# Shaping a nanobody against a PilZ domain

The starting design is a nanobody (VHH) modelled against a PilZ domain-containing protein from Nitrospirota, lying mostly across the target's strands. All structures and outcomes here come from computation, and none has been measured.

Target sequence: MHFTIRPFRRIPLCCPVAYQVEQFEGFGMVWNVTPMGWRFSGDLPLRVGEVCSLTVTLPTHQEIYVAAAIVRWVRAEEYGVETLVIDAESREDLDQFLSEWTAEAPGADG

Starting nanobody: EVQLVESGGGLVQAGGSLRLSCVASGIISDDAVLAWYRQPPGNERDWVATIDDESTSYADSVKGRFTVSRDNAKNTLYLQMNSLEPEDTATYYCWDWDDDIWGQGTLVTVSS

Computed backbone of the complex, before any changes:
């Protein structure tokens, strides 16, 4: 549970994403990620309640595969999706990335 | 610092109404996406509703009964819950999508 955000914000994320709904594929950019979900923009329109899969290439060059994510909000061509199904390897890689991302951003200058 | 604090929960009989509040302290960005989630006892957290500056979205189970709104002057997010059912019993949380900030929750109990 997070009560406070420190004054120094996280470094902005800008990662390529490929995503699919049924037989259609879209491409775009992830702008934020949390343990629960993803914020991204892309060229394949989505609606709230749709389920998609995502393949995200992190700045570490690791690929994260989310087998199912559900759209929770839409704002123009930006989407917020909640992770429903993610394989164990991708979950582990993502959790490690999130841990290291947070540790580097606020502590770099001391 | 930004903190989210929920209130307004309590015990209510089926068919009743409650209004939950979520007060944000500090600065929330203009493009913030805010949401209500709920966690029924012994179950996973479920999405309830989302609001941004342009639109609202609702889970099917609450459409027509729940309304999310915000009062920018008070920096407060509301969830109006009408026609409550026992299945609505849960701890309700507000959440700032991008900053991964959760409130501590407010318990709603709906009795038959």
């Amino acid at each position: 549970m997070h009560f406070t955000i420190r004054p120094f914000r996280r470094i902005p994320l800008c990662c390529p994403v490929a995503y699919q709904v049924e037989q259609f594929e879209g491409f775009g950019m992830v702008w934020n990620v949390t343990p629960m979900g993803w914020r991204f923009s892309g060229d394949l329109p989505l609606r709230v309640g749709e389920v998609c899969s995502l393949t995200v290439t992190l700045p570490t060059h690791q690929e994260i595969y989310v087998a199912a994510a559900i759209v929770r909000w839409v704002r123009a061509e930006e989407y917020g999706v909640e992770t429903l199904v993610i394989d164990a390897e991708s979950r582990e890689d993502l959790d490690q990335f999130l841990s290291e991302w947070t540790a580097e951003a606020p502590g770099a200058d001391g | 610092e930004v903190q989210l604090v929920e209130s307004g929960g309590g015990l209510v009989q089926a068919g009743g109404s409650l209004r939950l509040s979520c007060v944000a302290s500090g600065i929330i960005s203009d493009d913030a996406v805010l949401a209500w989630y709920r966690q029924p006892p012994g179950n996973e957290r479920d999405w309830v509703a989302t609001i941004d500056d342009e639109s609202t979205s609702y889970a099917d189970s609450v459409k027509g009964r729940f309304t999310v709104s915000r009062d920018n002057a008070k920096n407060t997010l509301y969830l109006q819950m009408n026609s409550l059912e026992p299945e609505d019993t849960a701890t309700y949380y507000c959440w700032d999508w991008d900053d991964d900030i959760w409130g501590q929750g407010t318990l709603v109990t709906v009795s038959s």

Numbering runs sequentially along each chain, without an antibody scheme. The binder's W97, in CDR3, lies against the target's R72, W73, G80 and V81, while binder V33 and T50 also touch that W73. Binder Y37, W95 and W102 gather around target M36, and binder W47 and S57 meet target V48. Binder D53, D98 and D99 form salt bridges with target R75, R39 and R9, respectively.

The starting design is the current lead until a variant improves on it. Each design is made from the current lead and compared with it.

## 1. S57->G

The binder's S57, in CDR2, rests against target V48. What happens without its side chain?

Prediction: The substitution is predicted to be harmless, and the current lead stays. Glycine makes no lasting contact, and the salt bridge from binder D99 to target R9 disappears. Neither interaction seems to contribute much.

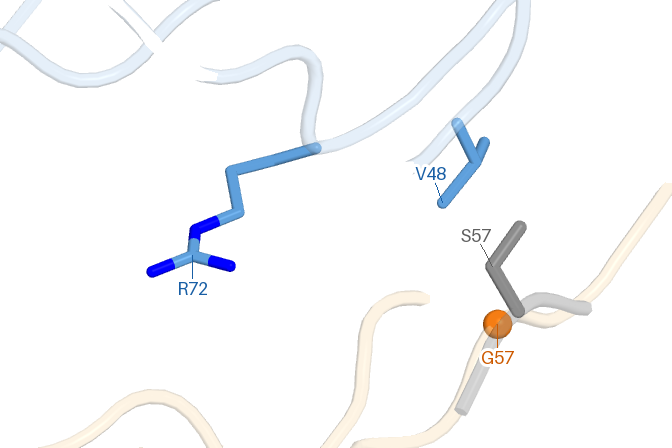
S57->G near target V48 and R72, with the old side chain in gray, the new one in orange and target residues in blue. These views use one predicted model apiece and draw its polar contacts as dashes; the text goes by what most predictions agree on, which may be fewer bonds.

## 2. D53->N + S57->F

In CDR2, binder D53 pairs with target R75, and S57 touches target V48. How does the design fare with a neutral amide and an aromatic ring in their places?

Prediction: Predicted affinity increases, and this becomes the current lead. F57 spans target V48, W73 and V74. N53 only grazes target R75, whose salt bridge passes to binder D52. Binder Y37 adds packing against target E82, while D99 loses target R9. Covering a hydrophobic patch plausibly helps, but the two substitutions share the credit.

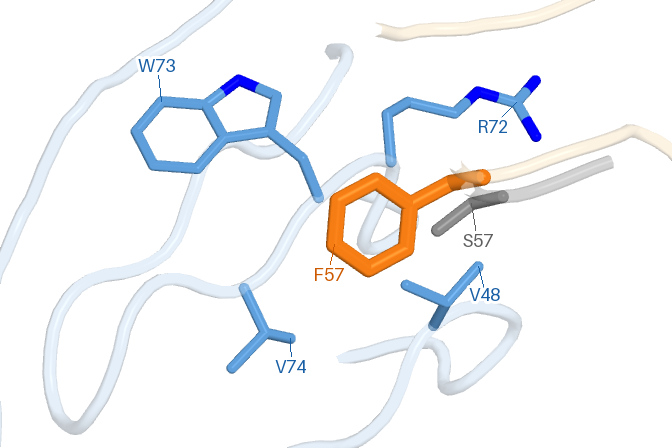
S57->F beside target V48, R72, W73 and V74.

## 3. W97->L + D98->Q

Binder W97 covers target R72, W73, G80 and V81. Its neighbor D98 has a backbone hydrogen bond with target N32 and a salt bridge with R39. Can leucine and glutamine stand in?

Prediction: The pair is predicted to be very harmful and is dropped. The model cannot place the nanobody reliably. Losing the broad ring, the charge or both could be responsible.

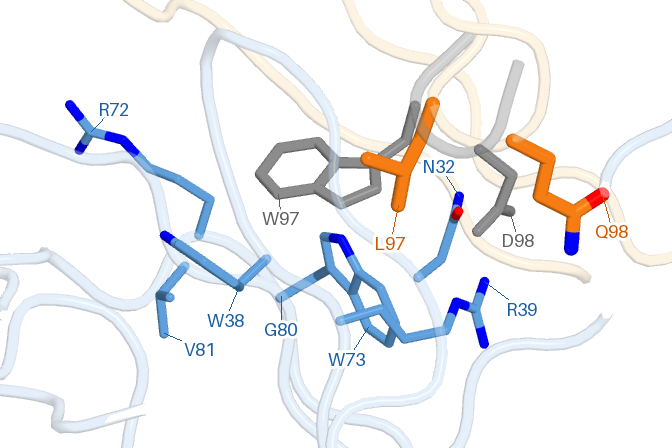
W97->L + D98->Q laid onto the earlier design's pose, near target N32, R39, R72 and W73.

## 4. W97->L + D100->L

Here the same replacement of the CDR3 tryptophan accompanies one at binder D100, which touches target T34 and P35. What do two leucines do?

Prediction: Predicted affinity decreases sharply, again with no dependable pose, and the current lead stays. The shared W97->L is the likely culprit, since leucine cannot cover as much surface as tryptophan, though it is never tested alone.

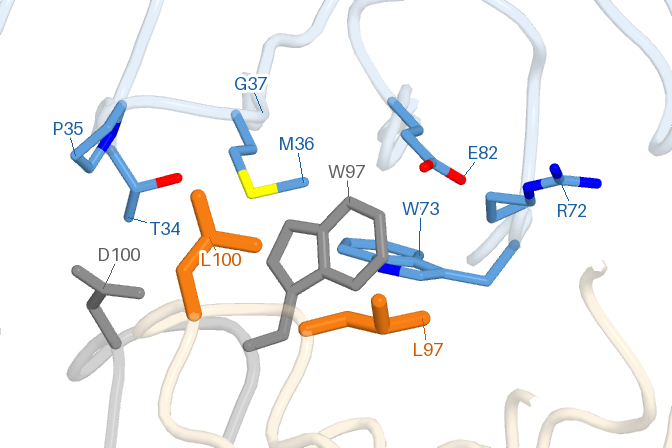
W97->L + D100->L near target T34, P35, R72 and W73.

## 5. D52->N

Binder D52, in CDR2, lies against target R75 and forms a salt bridge with it. What follows from keeping its shape but removing its charge?

Prediction: The substitution is predicted to boost binding and joins the current lead. The pose shifts, and N52 hydrogen-bonds to the backbone of target V74 while still touching R75. Binder N53 now hydrogen-bonds to that arginine. Unlike aspartate, asparagine can donate a hydrogen bond from its side chain, which may suit this strand better than a charge does.

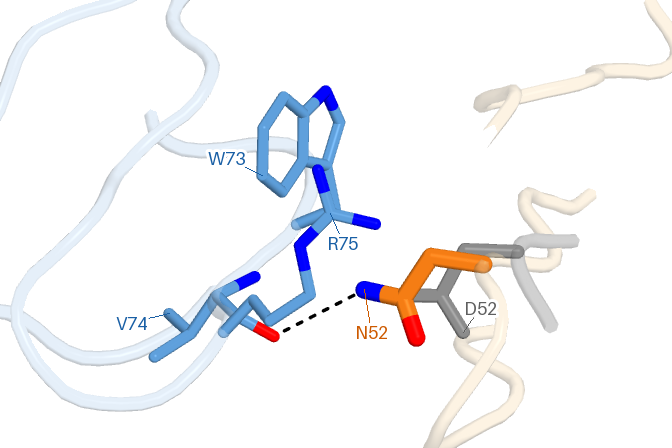
D52->N beside target W73, V74 and R75.

## 6. F57->L

Binder F57 sits over target V48, W73 and V74. Is another hydrophobic residue equivalent?

Prediction: Leucine is predicted to diminish binding greatly, so F57 stays. No trustworthy pose emerges, leaving no contacts to inspect. A shorter, branched side chain may fit this patch less well than a flat ring.

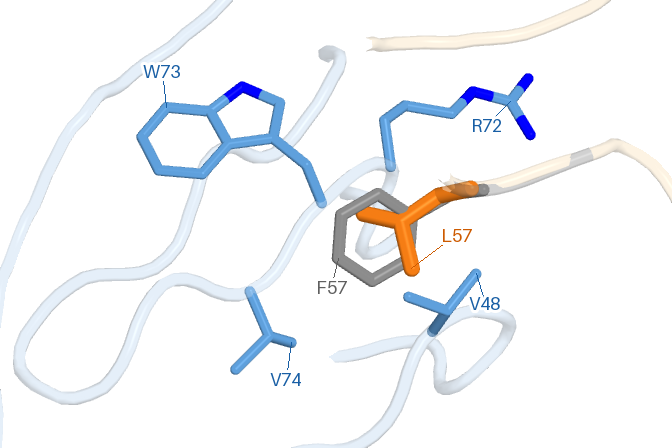
F57->L near target V48, R72, W73 and V74.

## 7. N53->L

Binder N53 hydrogen-bonds to target R75. How does a nonpolar residue of similar size compare?

Prediction: Predicted affinity is essentially unchanged, and the current lead keeps N53. In a shifted pose, L53 leans on target R75, and binder D31 loses its backbone hydrogen bond to that residue. Nonpolar contact with the long arginine side chain may make up for the lost bonds.

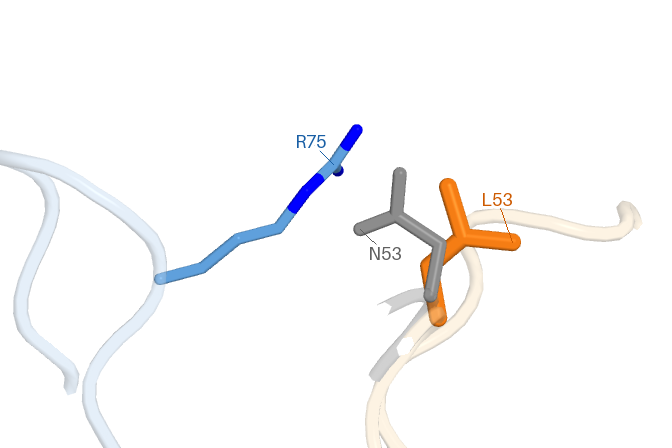
N53->L beside target R75.

## 8. N53->Y

The same binder asparagine, hydrogen-bonded to target R75, now gives way to a large aromatic residue. What does tyrosine do here?

Prediction: It is predicted to be harmful and is not kept. Y53 touches target R75, the pose moves, and binder D31 again loses its bond. Leucine makes the same exchanges without a penalty, so the contacts do not explain the difference. Bulk may be the problem.

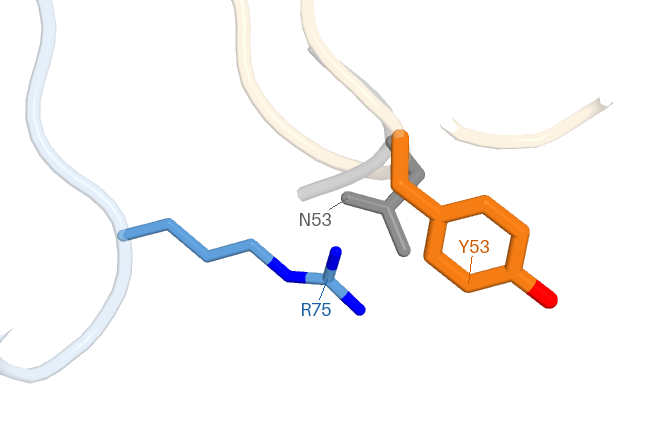
N53->Y beside target R75.

## 9. V33->F

Binder V33, in CDR1, touches target W73. What happens when this hydrophobic side chain grows?

Prediction: Predicted affinity decreases, so V33 stays. F33 reaches target W73 and R75, and binder D31 gains a salt bridge with the latter. However, the pose shifts: binder N52 loses its hydrogen bond to target V74, and binder N53 and E54 lose their interactions with R75. The ring appears to displace CDR2.

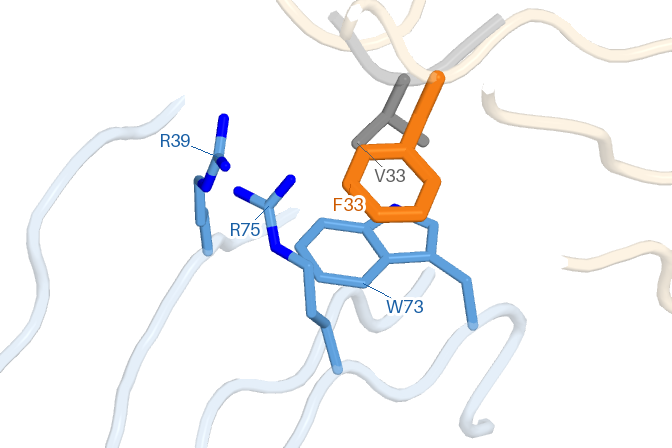
V33->F near target R39, W73 and R75.

## 10. D98->Y

Binder D98 touches target R10, has a backbone hydrogen bond with N32 and pairs with R39. How does tyrosine behave among these polar residues?

Prediction: The substitution is predicted to diminish binding and is discarded. With the pose altered, Y98 lies against target R39 and hydrogen-bonds to R75. These contacts apparently cannot replace the salt bridge and the link to target N32.

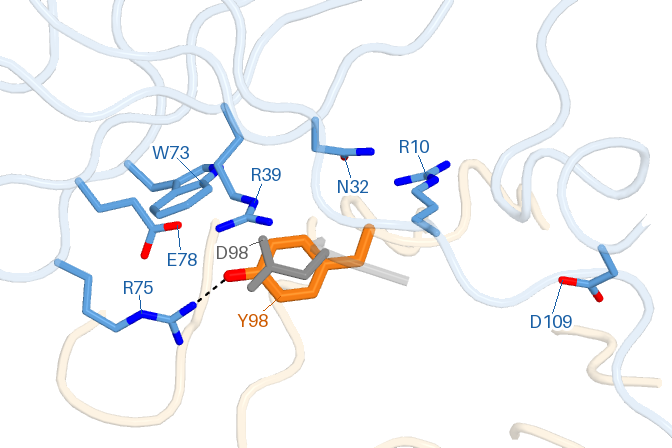
D98->Y among target R10, N32, R39, W73 and R75.

## 11. N52->Q

Binder N52 bonds to the backbone of target V74 and touches R75. Does it matter if the amide sits one carbon farther out?

Prediction: The extension is predicted to be very harmful, and N52 stays. The model finds no convincing placement. A backbone partner has little freedom to move, so the hydrogen bond probably requires asparagine's exact reach.

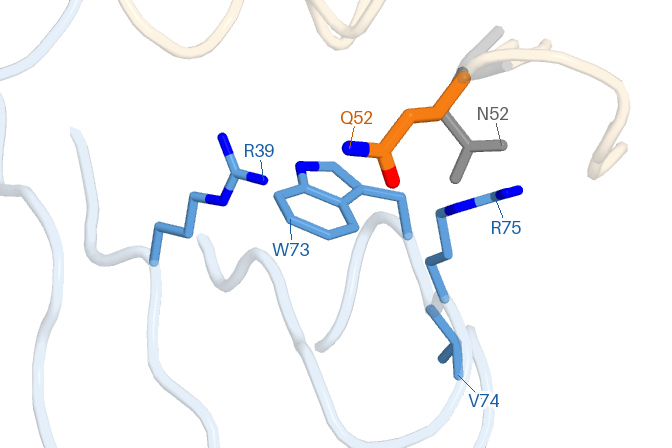
N52->Q near target R39, W73, V74 and R75.

## 12. W95->L

Binder W95, at the base of CDR3, touches target M36. What is the effect of a smaller hydrophobic residue?

Prediction: Predicted affinity increases greatly, making this the current lead. L95 still touches target M36. As the pose shifts, binder W97 also reaches that methionine, and binder T50 gains a hydrogen bond to the backbone of target R72. Removing bulk probably lets the surrounding surfaces settle together.

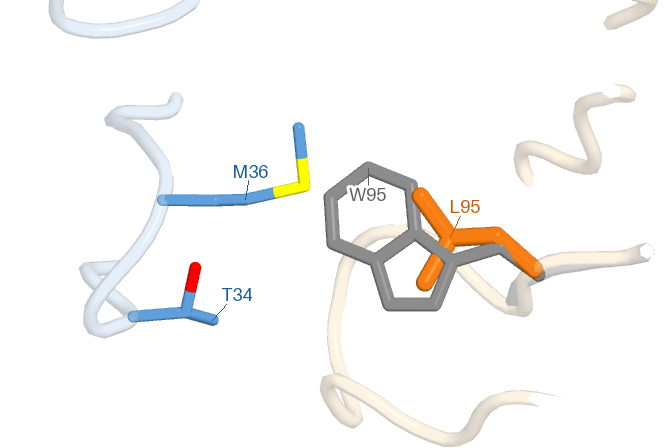
W95->L beside target T34 and M36.

## 13. F57->I

In the current lead, binder F57 still spans target V48, W73 and V74. How does isoleucine, which branches close to the backbone, perform?

Prediction: It is predicted to diminish binding severely and is not adopted. I57 touches target V48 and W73 but misses V74. Binder W47 also loses target V48, and N52 loses its bond to target V74. The ring seems to support neighboring contacts as well as its own.

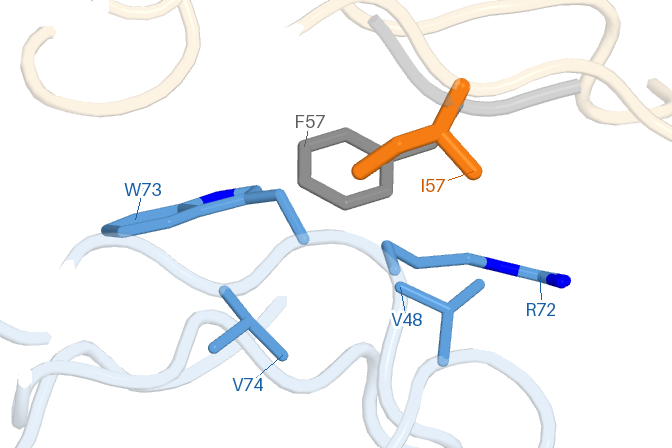
F57->I near target V48, R72, W73 and V74.

## 14. D98->F + D99->N

Binder D98 hydrogen-bonds to target R10 and N32 and pairs with R39, while D99 has a backbone hydrogen bond with that R10. What if both CDR3 charges go?

Prediction: Together the substitutions are predicted to be harmful, and both aspartates stay. F98 contacts target R10, R39 and W73, while N99 only brushes F8, R9 and R10. Losing the polar network is the likely cost, as with D98->Y, though D99->N may contribute.

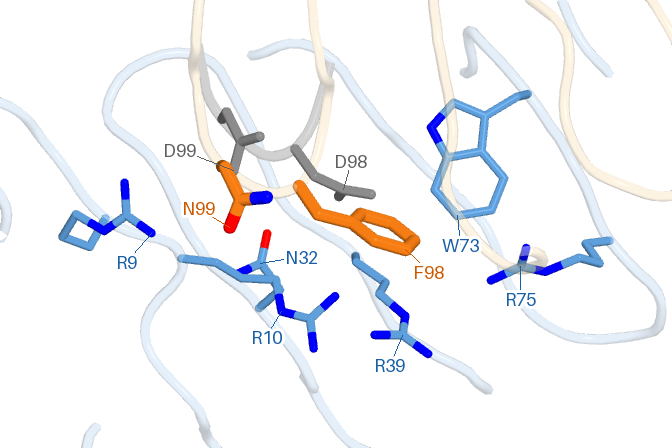
D98->F + D99->N among target R9, R10, N32, R39 and W73.

## 15. I101->V

Binder I101, in CDR3, touches target I5 in the starting design but has no persistent partner in the current lead. Does trimming it matter?

Prediction: The trim is predicted to be harmless, and the current lead stays. V101 has no persistent partner either, which probably explains the tolerance. Binder D98 loses some packing against target R39, at no evident cost.

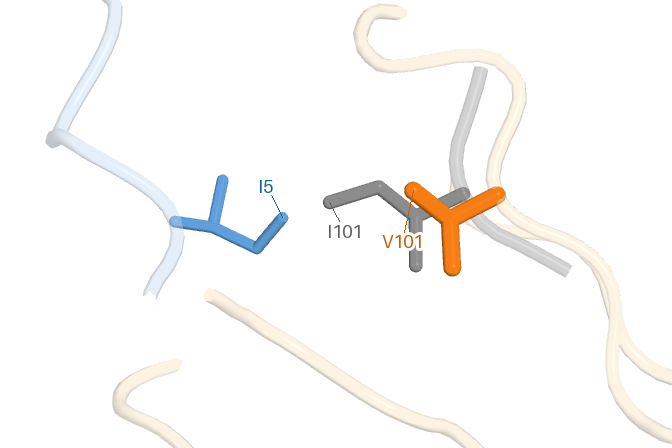
I101->V shown with target I5.

## 16. F57->M

Methionine is long, flexible and hydrophobic. How does it do in place of binder F57, over target V48, W73 and V74?

Prediction: Predicted affinity decreases, and F57 stays. Like isoleucine, M57 reaches target V48 and W73 but not V74. Flexibility may explain why its penalty is milder than those of the branched residues, yet none of them matches the ring.

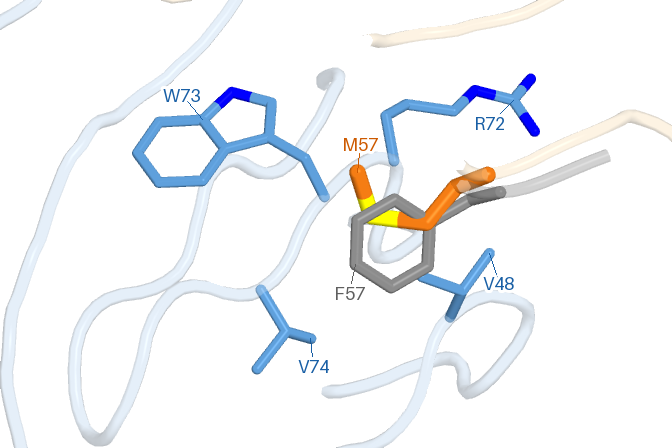
F57->M near target V48, R72, W73 and V74.

## 17. E54->R

Binder E54, in CDR2, rests against target R75. What does reversing its charge do?

Prediction: The reversal is predicted to be harmful and is left out. R54 holds no stable contact with the target. Although E54 forms no salt bridge, a positive charge here is probably repelled by the target's arginine.

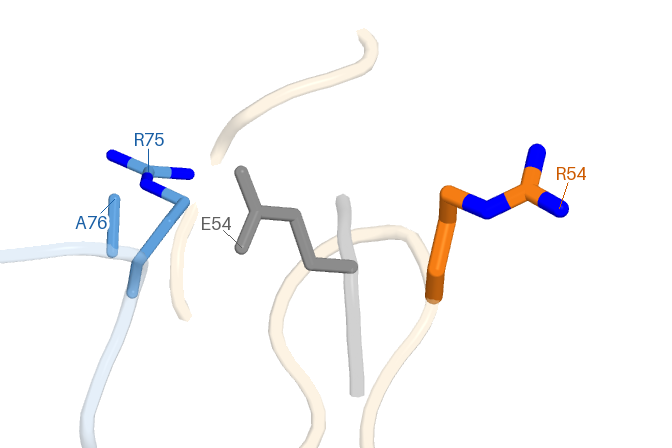
E54->R near target R75 and A76.

## 18. D100->S

Binder D100, in CDR3, touches target T34. How does a smaller, neutral residue compare?

Prediction: Serine is predicted to be harmless but brings no clear gain, so D100 stays. S100 contacts target F8 as well as T34. The charge at this position appears dispensable.

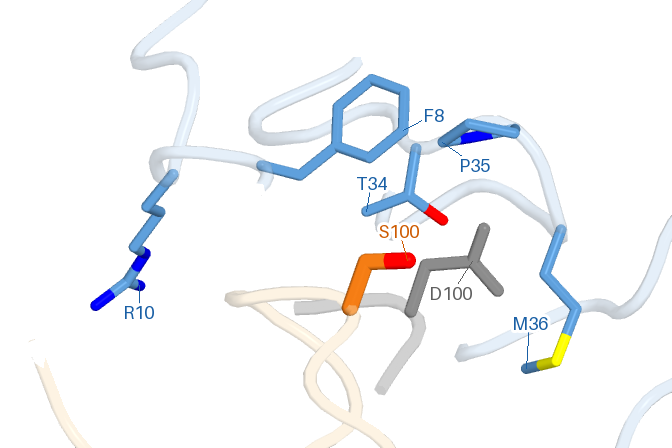
D100->S near target F8, R10, T34, P35 and M36.

## The final design

Design 12 is the best overall, carrying D52->N + D53->N + S57->F + W95->L. Its predicted affinity is far above that of the starting design, and its interface is modelled with confidence.

Final sequence: EVQLVESGGGLVQAGGSLRLSCVASGIISDDAVLAWYRQPPGNERDWVATINNESTFYADSVKGRFTVSRDNAKNTLYLQMNSLEPEDTATYYCLDWDDDIWGQGTLVTVSS

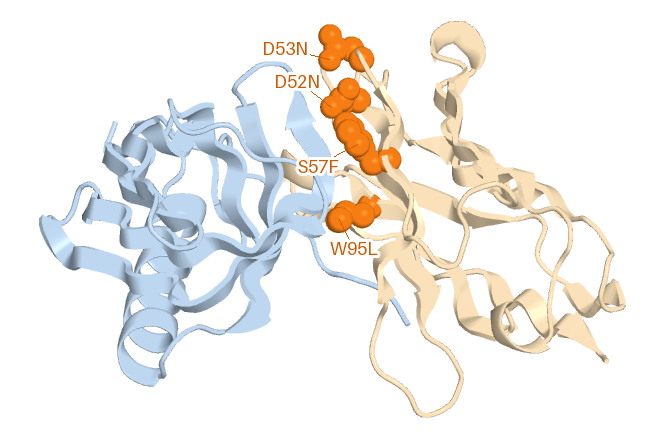
The whole final complex, with the target in pale blue, the binder in pale orange and side chains that differ from the start as orange spheres.

## What this target wants

The predictions favor broad aromatic side chains around target W73. Phenylalanine at binder position 57 covers target V48, W73 and V74, and tryptophan at 97 stretches from target M36 to R72, W73, G80 and V81, though its evidence comes only from paired substitutions. Aliphatic replacements are best avoided at both. Elsewhere, less bulk is favored: leucine at binder 95, joining Y37 and W102 around target M36, and valine at binder 33.

Among polar contacts, the predictions favor asparagine at binder 52 for the backbone of target V74, over either aspartate or the longer glutamine. They also favor aspartate over an aromatic ring at binder 98, facing target R10, N32 and R39. Beside target R75, binder 53 accepts asparagine or leucine, while tyrosine there and arginine at 54 are disfavored. Binder positions 100 and 101 tolerate the modest trims tried.